# Designing a minibinder against a MarR family regulator

The target is a MarR family transcriptional regulator from Deinococcaceae, or possibly one domain of it.

Target sequence: MAISPPPPHETEETSRFLQAMWQFNRALGQELQPLLQDAHDTDPRSFMLLKTIESGLTYPKVIAQELKLPPTLLSRYLDDLSKRGLLERHIDEQDSRRTRLSLTPAGEALLQATQCTVHTHVARRLARLRPEQLRALNDALHALNSGEEQA

The site is mostly helical. It includes target residues from S15 to Q33, a patch from D43 to M48, and a loop and adjoining helix from L67 to Y77.

The starting binder, a 92-residue minibinder: GPAARLITSRMSTLTAKRDAIAAKYGGNAAAYPSLMLINMDVVGAQSDYEKLKKKIAEEGEEAEEVQKKVADFVEEVDLIEAAIDKLVAEFN

This is the structural model for those sequences.
């Protein structure tokens, strides 16, 4: 069910937007790495995984599928989190071939502290914008996420 | 020493591979999700590399735990490089 080509917004402008978004996210990851290491002895990858589990994706196979992660890499990352006391594995009562993941109290606490650090850092980057620029950016992102057309 | 040189070489190569696919596919919508995930894995590997480099300096290359962690790091990098190769094969 491919629709080709895409409608307006020339492919050049779409490519420029995607490249800008990638570059921004890459820069945030690079900035957050030392911040999370220094403040919490953790990293952005751990934050993403804990957040994913907190959101309800609690089976390793499902997590690997949703995040497009090779199962062997995911297994290594989950082992690290478990050794750090941040998550637990339980045999699923409905299907003993599956494990269900849950955050420990330490895992929940780390997730909350890390979210605060991430929020503070992002707020500092957003302070580079004038208030009207930030408002316009948020409005544009809202429109893109909700499917609404900007007038 | 040889362990420090190995992990530095592997990390440098991995970073260069990530930068190359970002330059080639950074504007490609179909590649964007894979690029984001690979970048997160490379950032994590960089963190693992820095920790391992410090451990080598503190405990020495001959320590059994150091050798085990070096092998673990190489395997992690191999898997990330395989993910990069898969992206290249898909979009080449």
């Amino acid at each position: 069910m491919a629709i080709s080509p895409p409608p307006p917004h020339e492919t050049e402008e779409t490519s420029r937007f995607l490249q800008a978004m990638w570059q921004f996210n890459r820069a945030l990851g690079q900035e957050l790495q030392p911040l999370l290491q220094d403040a919490h002895d953790t990293d952005p990858r751990s934050f993403m995984l804990l957040k994913t589990i907190e959101s309800g994706l609690t089976y390793p196979k499902v997590i690997a599928q949703e995040l497009k992660l090779p199962p062997t890499l995911l297994s290594r990352y989950l082992d690290d989190l478990s050794k750090r006391g941040l998550l637990e594995r339980h045999i699923d009562e409905q299907d003993s071939r599956r494990t269900r993941l849950s955050l420990t109290p330490a895992g929940e606490a780390l997730l909350q502290a890390t979210q605060c650090t991430v929020h503070t850092h992002v707020a500092r980057r957003l302070a580079r914008l004038r208030p009207e620029q930030l408002r316009a950016l948020n409005d544009a992102l809202h429109a893109l996420n909700s499917g609404e057309e900007q007038a | 020493g040889p362990a420090a040189r190995l992990i530095t070489s592997r990390m440098s190569t991995l970073t260069a591979k990530r930068d190359a696919i970002a330059a080639k596919y950074g504007g490609n919508a179909a590649a964007y999700p894979s690029l984001m995930l690979i970048n997160m894995d490379v950032v994590g590997a960089q963190s693992d590399y820095e920790k391992l480099k410090k451990k080598i300096a503190e405990e020495g290359e001959e320590a059994e735990e150091v050798q085990k962690k070096v092998a673990d790091f190489v395997e992690e990098v191999d898997l990330i490089e395989a993910a990069i190769d898969k992206l290249v094969a898909e979009f080449n």

All structures and binding outcomes here are computed, not measured. Each round edits the running best, initially the starting design, and is compared with it.

## Round 1: A45L

Binder A45 lies in helix 2. The starting design cannot be placed reliably on the target, so its contacts are unknown. Were the binder to carry A45L, how would it fare against the running best?

Likely worse. The variant has no reliable placement either, so contacts cannot explain the loss. The edit is dropped.

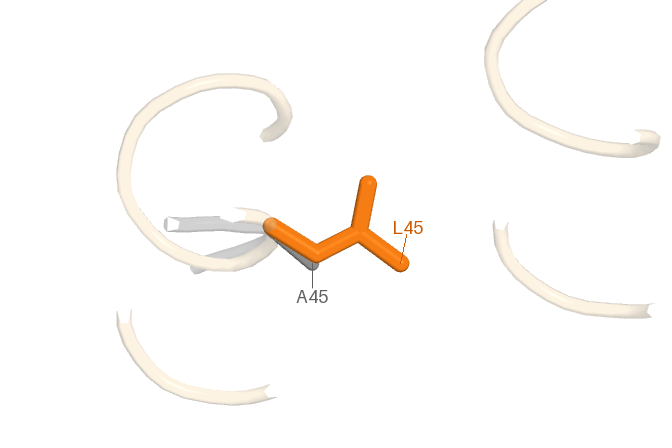
A45L, with no target residue near enough to draw; close-ups show old side chains in gray, new ones in orange and target residues in blue. Throughout, dashed lines are the polar contacts of just the one model drawn; the description keeps to bonds found in a majority of the models.

## Round 2: M36T

Binder M36, in helix 2 and without known partners, becomes a short, polar threonine. Compared with the running best, does the M36T version have improved binding?

No, predicted binding is about on a par. T36 only grazes target W22, probably too lightly to matter. The binder keeps M36.

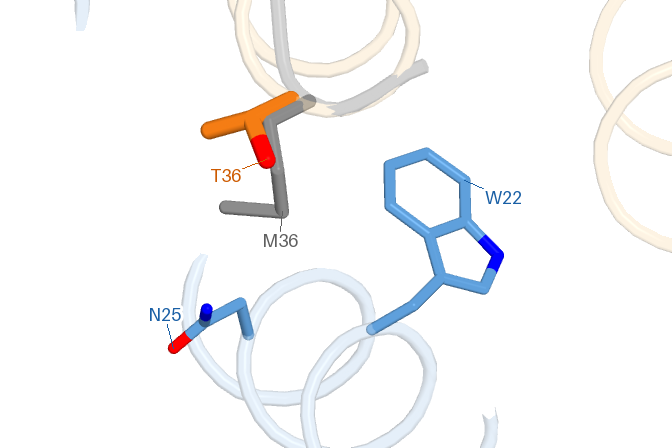
M36T with target W22 and N25.

## Round 3: M40L+L79P

Binder M40 sits in helix 2 and L79 in helix 3, neither with established contacts. Does M40L+L79P enhance binding?

No, it is predicted to reduce binding, and the placement remains uncertain. Proline lacks the backbone NH that a helix uses for hydrogen bonding and may disrupt helix 3, but the two effects cannot be separated. Neither edit is kept.

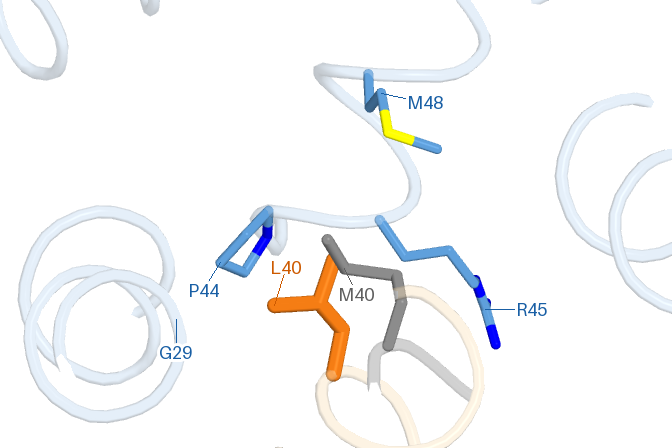
M40L with target G29, P44, R45 and M48.

## Round 4: E76A

Binder E76 gives helix 3 a negative charge with no identified partner. How would a binder carrying E76A fare against the running best?

Likely worse. The charge may be useful, although there is no dependable model of the complex to show why. E76 stays.

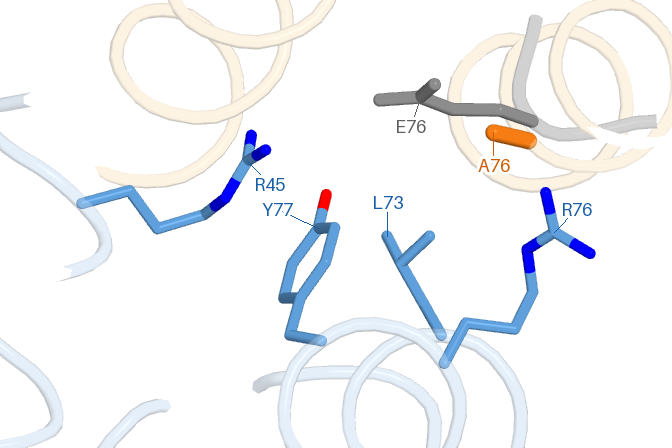
E76A with target R45, L73, R76 and Y77.

## Round 5: L35A+N39W

Binder L35 and N39 lie one turn apart on helix 2, their contacts undetermined. Is binding improved by L35A+N39W, which shrinks the first and enlarges the second?

No, predicted binding declines. The variant finds no convincing position on the target, leaving the cause and each edit's share unclear. Both are discarded.

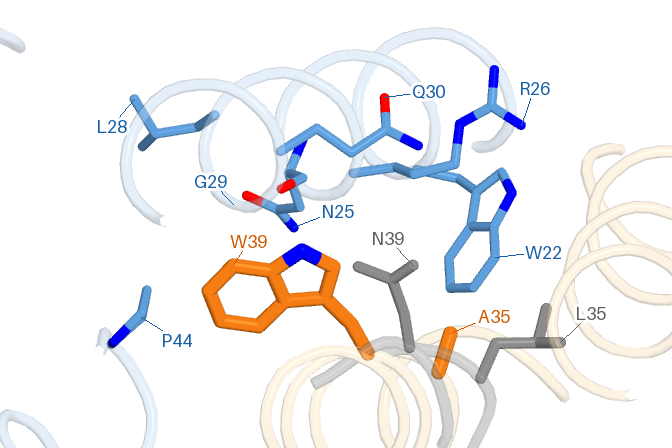
L35A+N39W with target residues including W22, N25, R26 and G29.

## Round 6: Y32R

Binder Y32, an aromatic residue in helix 2 with no contacts yet assigned, becomes a flexible, positive arginine. Does Y32R enhance binding?

No, modelled binding is reduced. Losing the ring may cost a packing surface, but the pose is too uncertain to confirm that. The edit is not carried forward.

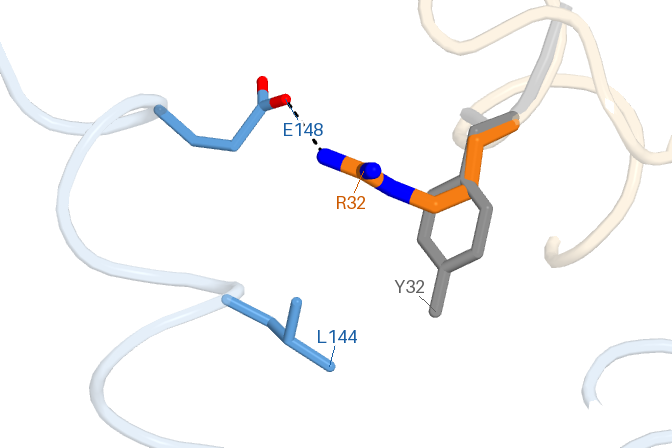
Y32R with target L144 and E148, the old binder laid onto the new pose.

## Round 7: E76D

The partners of binder E76 in helix 3 are still unknown. Were the binder to carry E76D, which is one carbon shorter, how would it fare?

Likely on par with the running best. D76 rests against target L73 and R76 and forms a salt bridge with R76. Since aspartate is tolerated and alanine fares worse, the negative charge may matter more than its reach. The starting design remains the running best.

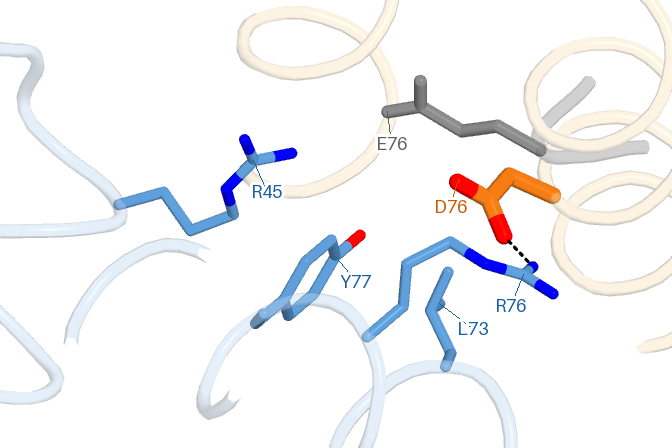
E76D with target R45, L73, R76 and Y77.

## Round 8: A22G

Binder A22, in helix 1 and without defined contacts, loses its methyl group. Compared with the running best, does the A22G version have improved binding?

Yes, predicted binding improves greatly. G22 lightly brushes target Q19 and W22. Glycine usually costs helix stability, but here the missing side chain plausibly lets the backbone approach the target more closely. The A22G variant becomes the running best.

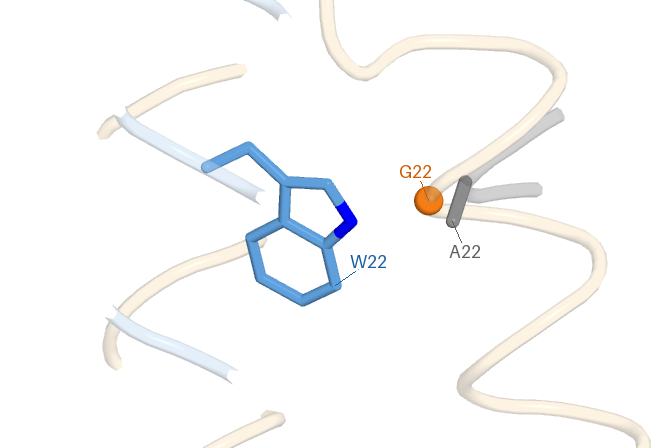
A22G with target W22.

## Round 9: M40R+L79W

In the running best, M40 of binder helix 2 lies against target R45 and M48, while L79 of helix 3 meets target T72 and L73. Does M40R+L79W enhance binding?

Yes, it is predicted to enhance binding by a wide margin. R40 contacts target M48 and L69 and hydrogen-bonds to the backbone of L67 and K68. W79 covers target P70 and L73. Arginine suits a loop's exposed carbonyls, and tryptophan offers proline a broad ring to lie against, so either or both may contribute.

Elsewhere, hydrogen bonds form from the binder G27 backbone to target S15, from binder Y32 to the target L18 backbone, and from binder N39 to target N25. Binder D41 loses its hydrogen bond to target Y77, and binder V43 and S47 leave target Q33. Both edits join A22G in the running best.

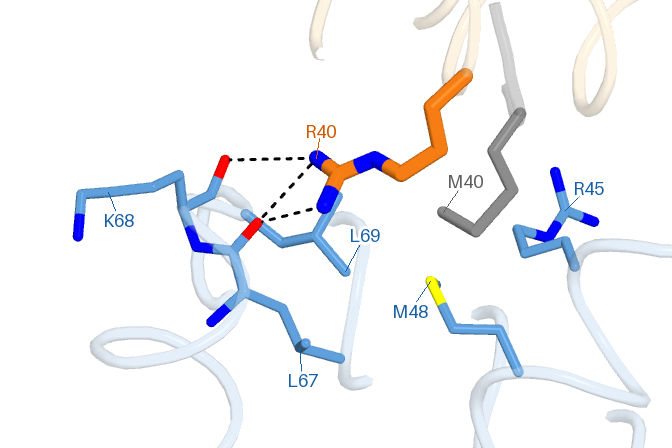
M40R with target R45, M48, L67, K68 and L69.

## Round 10: N39R

Binder N39, in helix 2, touches target W22 and hydrogen-bonds to target N25. Were the binder to carry N39R, how would it fare?

Likely worse than the running best. R39 lies along target W22, N25 and R26, but the hydrogen bond is gone. Wider contact probably fails to repay that loss, especially with a positive charge now beside target R26. N39 is retained.

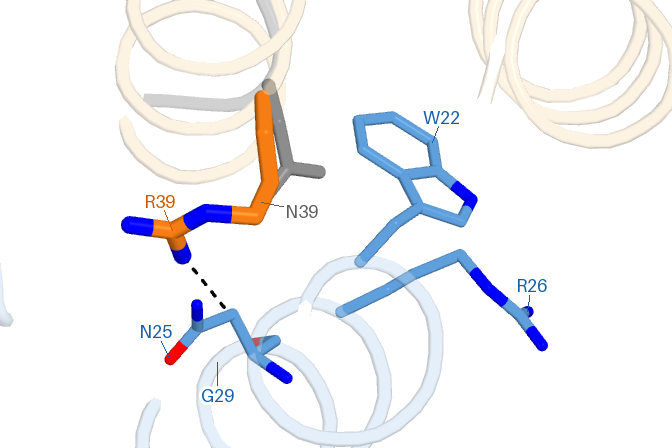
N39R with target W22, N25, R26 and G29.

## Round 11: D48E+E76Y

Binder D48 in helix 2 and E76 in helix 3 both form salt bridges with target R45. E76 also touches target L73 and hydrogen-bonds to target Y77. Does the D48E+E76Y version improve on the running best?

No, computed binding declines. E48 keeps its salt bridge and presses against R45. Y76 keeps the L73 and Y77 contacts but has no salt bridge, and binder N39 loses its hydrogen bond to target N25. A cost from removing the charge at 76 would fit the alanine and aspartate results, though D48E may contribute. Neither edit is kept.

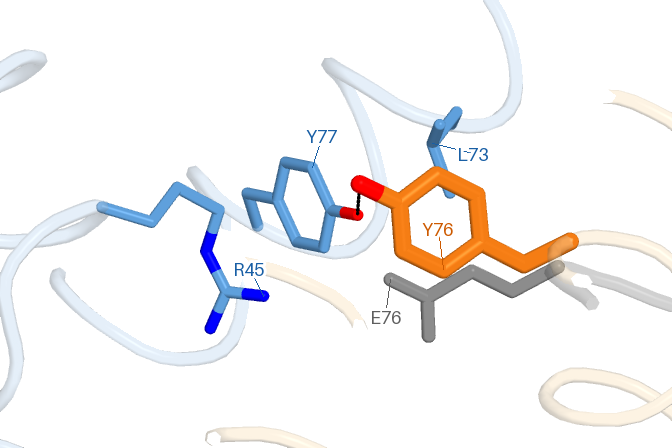
E76Y with target R45, L73 and Y77.

## Round 12: G22K+L37Y

The backbone of binder G22, in helix 1, hydrogen-bonds to target Q19, and binder L37, in helix 2, leans on target K68. Does G22K+L37Y enhance binding?

No, predicted binding falls sharply, and the binder adopts a different pose. K22 has no consistent partner, while Y37 contacts target D43 and R45, hydrogen-bonding to D43 and the R45 backbone. Lysine may block the close approach that glycine allows, consistent with alanine also faring worse than glycine, but its effect is not isolated. Both edits are dropped.

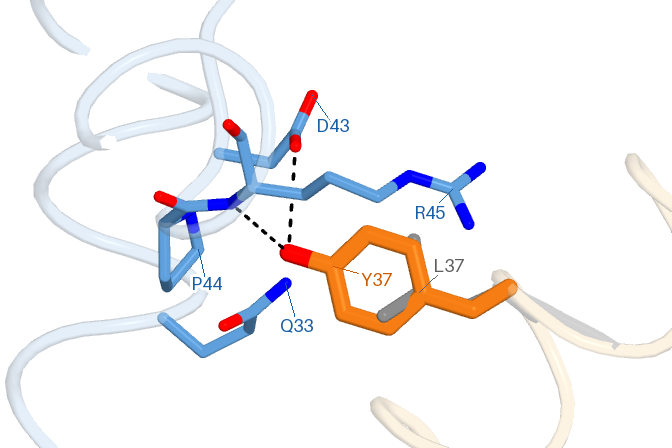
L37Y with target Q33, D43, P44 and R45, the old binder laid onto the new pose.

## Round 13: A29I+L35Y

In binder helix 2, A29 just reaches target L18, and L35 sits against target W22. How would a binder carrying A29I+L35Y fare against the running best?

Likely far worse. The binder docks differently, and neither new residue keeps a steady hold on the target. Both are bulkier than those they replace, so one or both may overfill a close-fitting surface. The running best is unchanged.

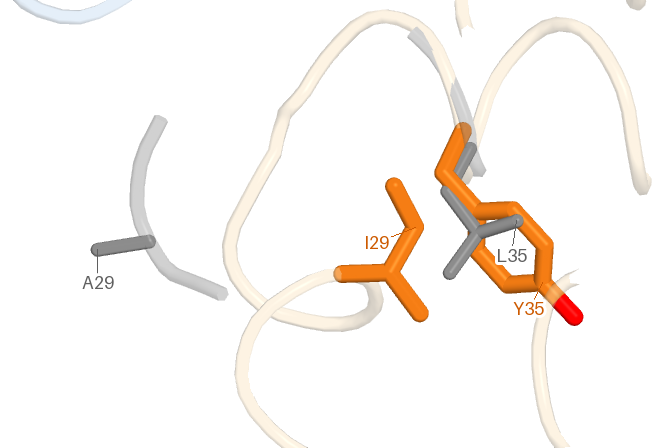
A29I+L35Y, the old binder laid onto the new pose, with no target residue near enough to draw.

## Round 14: M36D

Binder M36, in helix 2, now lies across target W22 and N25. Compared with the running best, does the M36D version have improved binding?

No, modelled binding declines steeply. The pose changes, leaving D36 without a lasting contact. A short, charged side chain is probably costly to bury against tryptophan. Threonine makes little difference in round 2, but it is uncharged, and the starting design has no settled pose to lose. M36 stays.

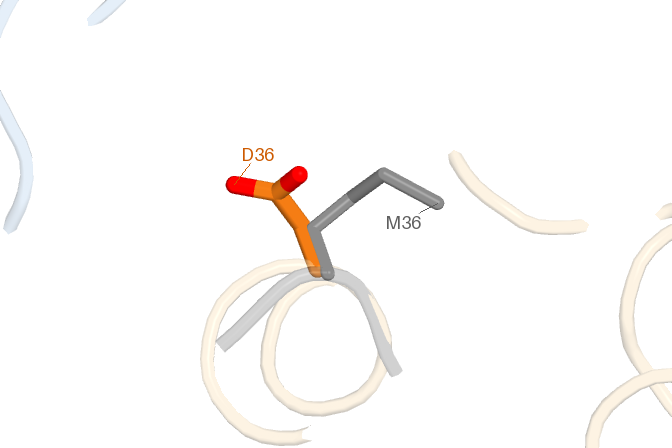
M36D, the old binder laid onto the new pose, with no target residue in drawing range.

## Round 15: A29L+R40F

Binder A29 skims target L18. Further along helix 2, binder R40 contacts target M48 and L69 and hydrogen-bonds to the backbone of L67 and K68. Does A29L+R40F enhance binding?

No, it is expected to reduce binding greatly. The pose shifts, with L29 grazing target M21 and F40 settling against target G29, P44, R45 and M48. Binder Y32 gains hydrogen bonds to target N25 and the M21 backbone. However, binder D19 loses its salt bridge to target R26, and binder G26 and G27 lose hydrogen bonds to target Q19 and S15, respectively.

Phenylalanine cannot supply arginine's hydrogen bonds to the loop, which may let the binder slide, though bulk at 29 could also displace it. Neither edit is kept.

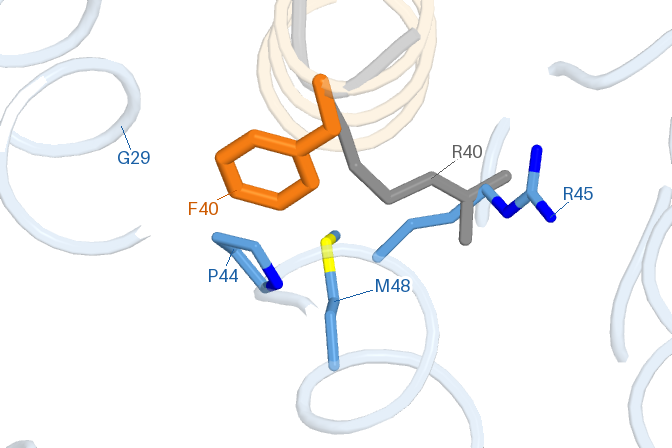
R40F with target G29, P44, R45 and M48, the old binder laid onto the new pose.

## Round 16: Y32F

Binder Y32, in helix 2, nestles against target L18 and W22 and hydrogen-bonds to their backbone. Were the binder to carry Y32F, which removes the hydroxyl, how would it fare?

Likely better than the running best. F32 gives up the hydrogen bonds but contacts target M21 as well as L18 and W22. This nonpolar patch seems to prefer a plain ring, perhaps because burying the hydroxyl costs more than its bonds return. Arginine's poorer result here fits that reading. The edit is kept.

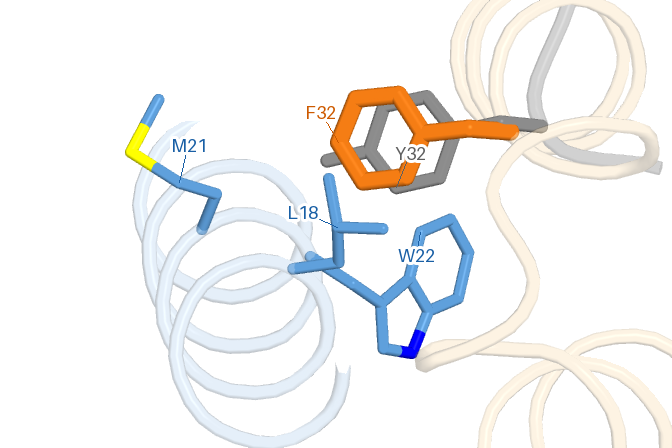
Y32F with target L18, M21 and W22.

## What the target wants from a binder

The overall best design carries A22G+Y32F+M40R+L79W. It is predicted to bind far better than the starting design, and its interface is modelled with confidence.

Final sequence: GPAARLITSRMSTLTAKRDAIGAKYGGNAAAFPSLMLINRDVVGAQSDYEKLKKKIAEEGEEAEEVQKKVADFVEEVDWIEAAIDKLVAEFN

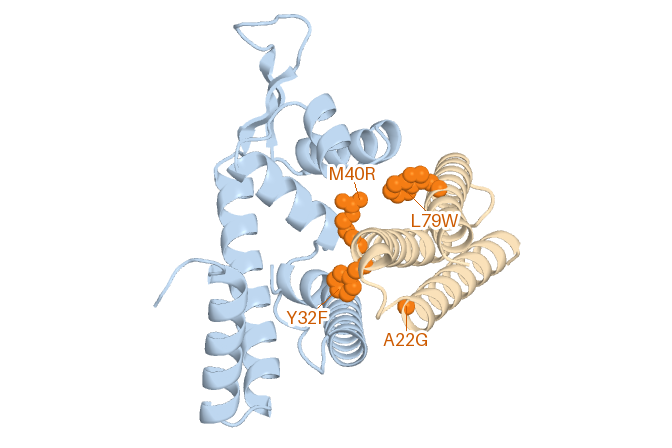
The final complex, with the target pale blue, the binder pale orange and side chains that differ from the start as orange spheres.

Around target L18, M21 and W22, the predictions favor a nonpolar face on binder helix 2, made of F32, L35 and M36, with N39 alongside to hydrogen-bond to target N25. They also favor glycine at binder position 22, whose backbone joins those of G26 and G27 in hydrogen-bonding to target Q19.

At the target loop from L67 to P70, the favored pair is a long hydrogen-bond donor at binder position 40 and a broad aromatic ring at 79, although R40 and W79 are only assessed together. Complementary charges complete the modelled interface: binder D48 and E76 pair with target R45. Binder D19, D72 and K51 pair with target R26, R76 and D43, respectively, though no edit tests those three.

The predictions argue against charge at binder positions 32 and 36, arginine at 39, and removing the acid at 76. On the less direct evidence of paired edits, they also discourage added bulk at 22, 29 and 35, phenylalanine at 40, and proline at 79.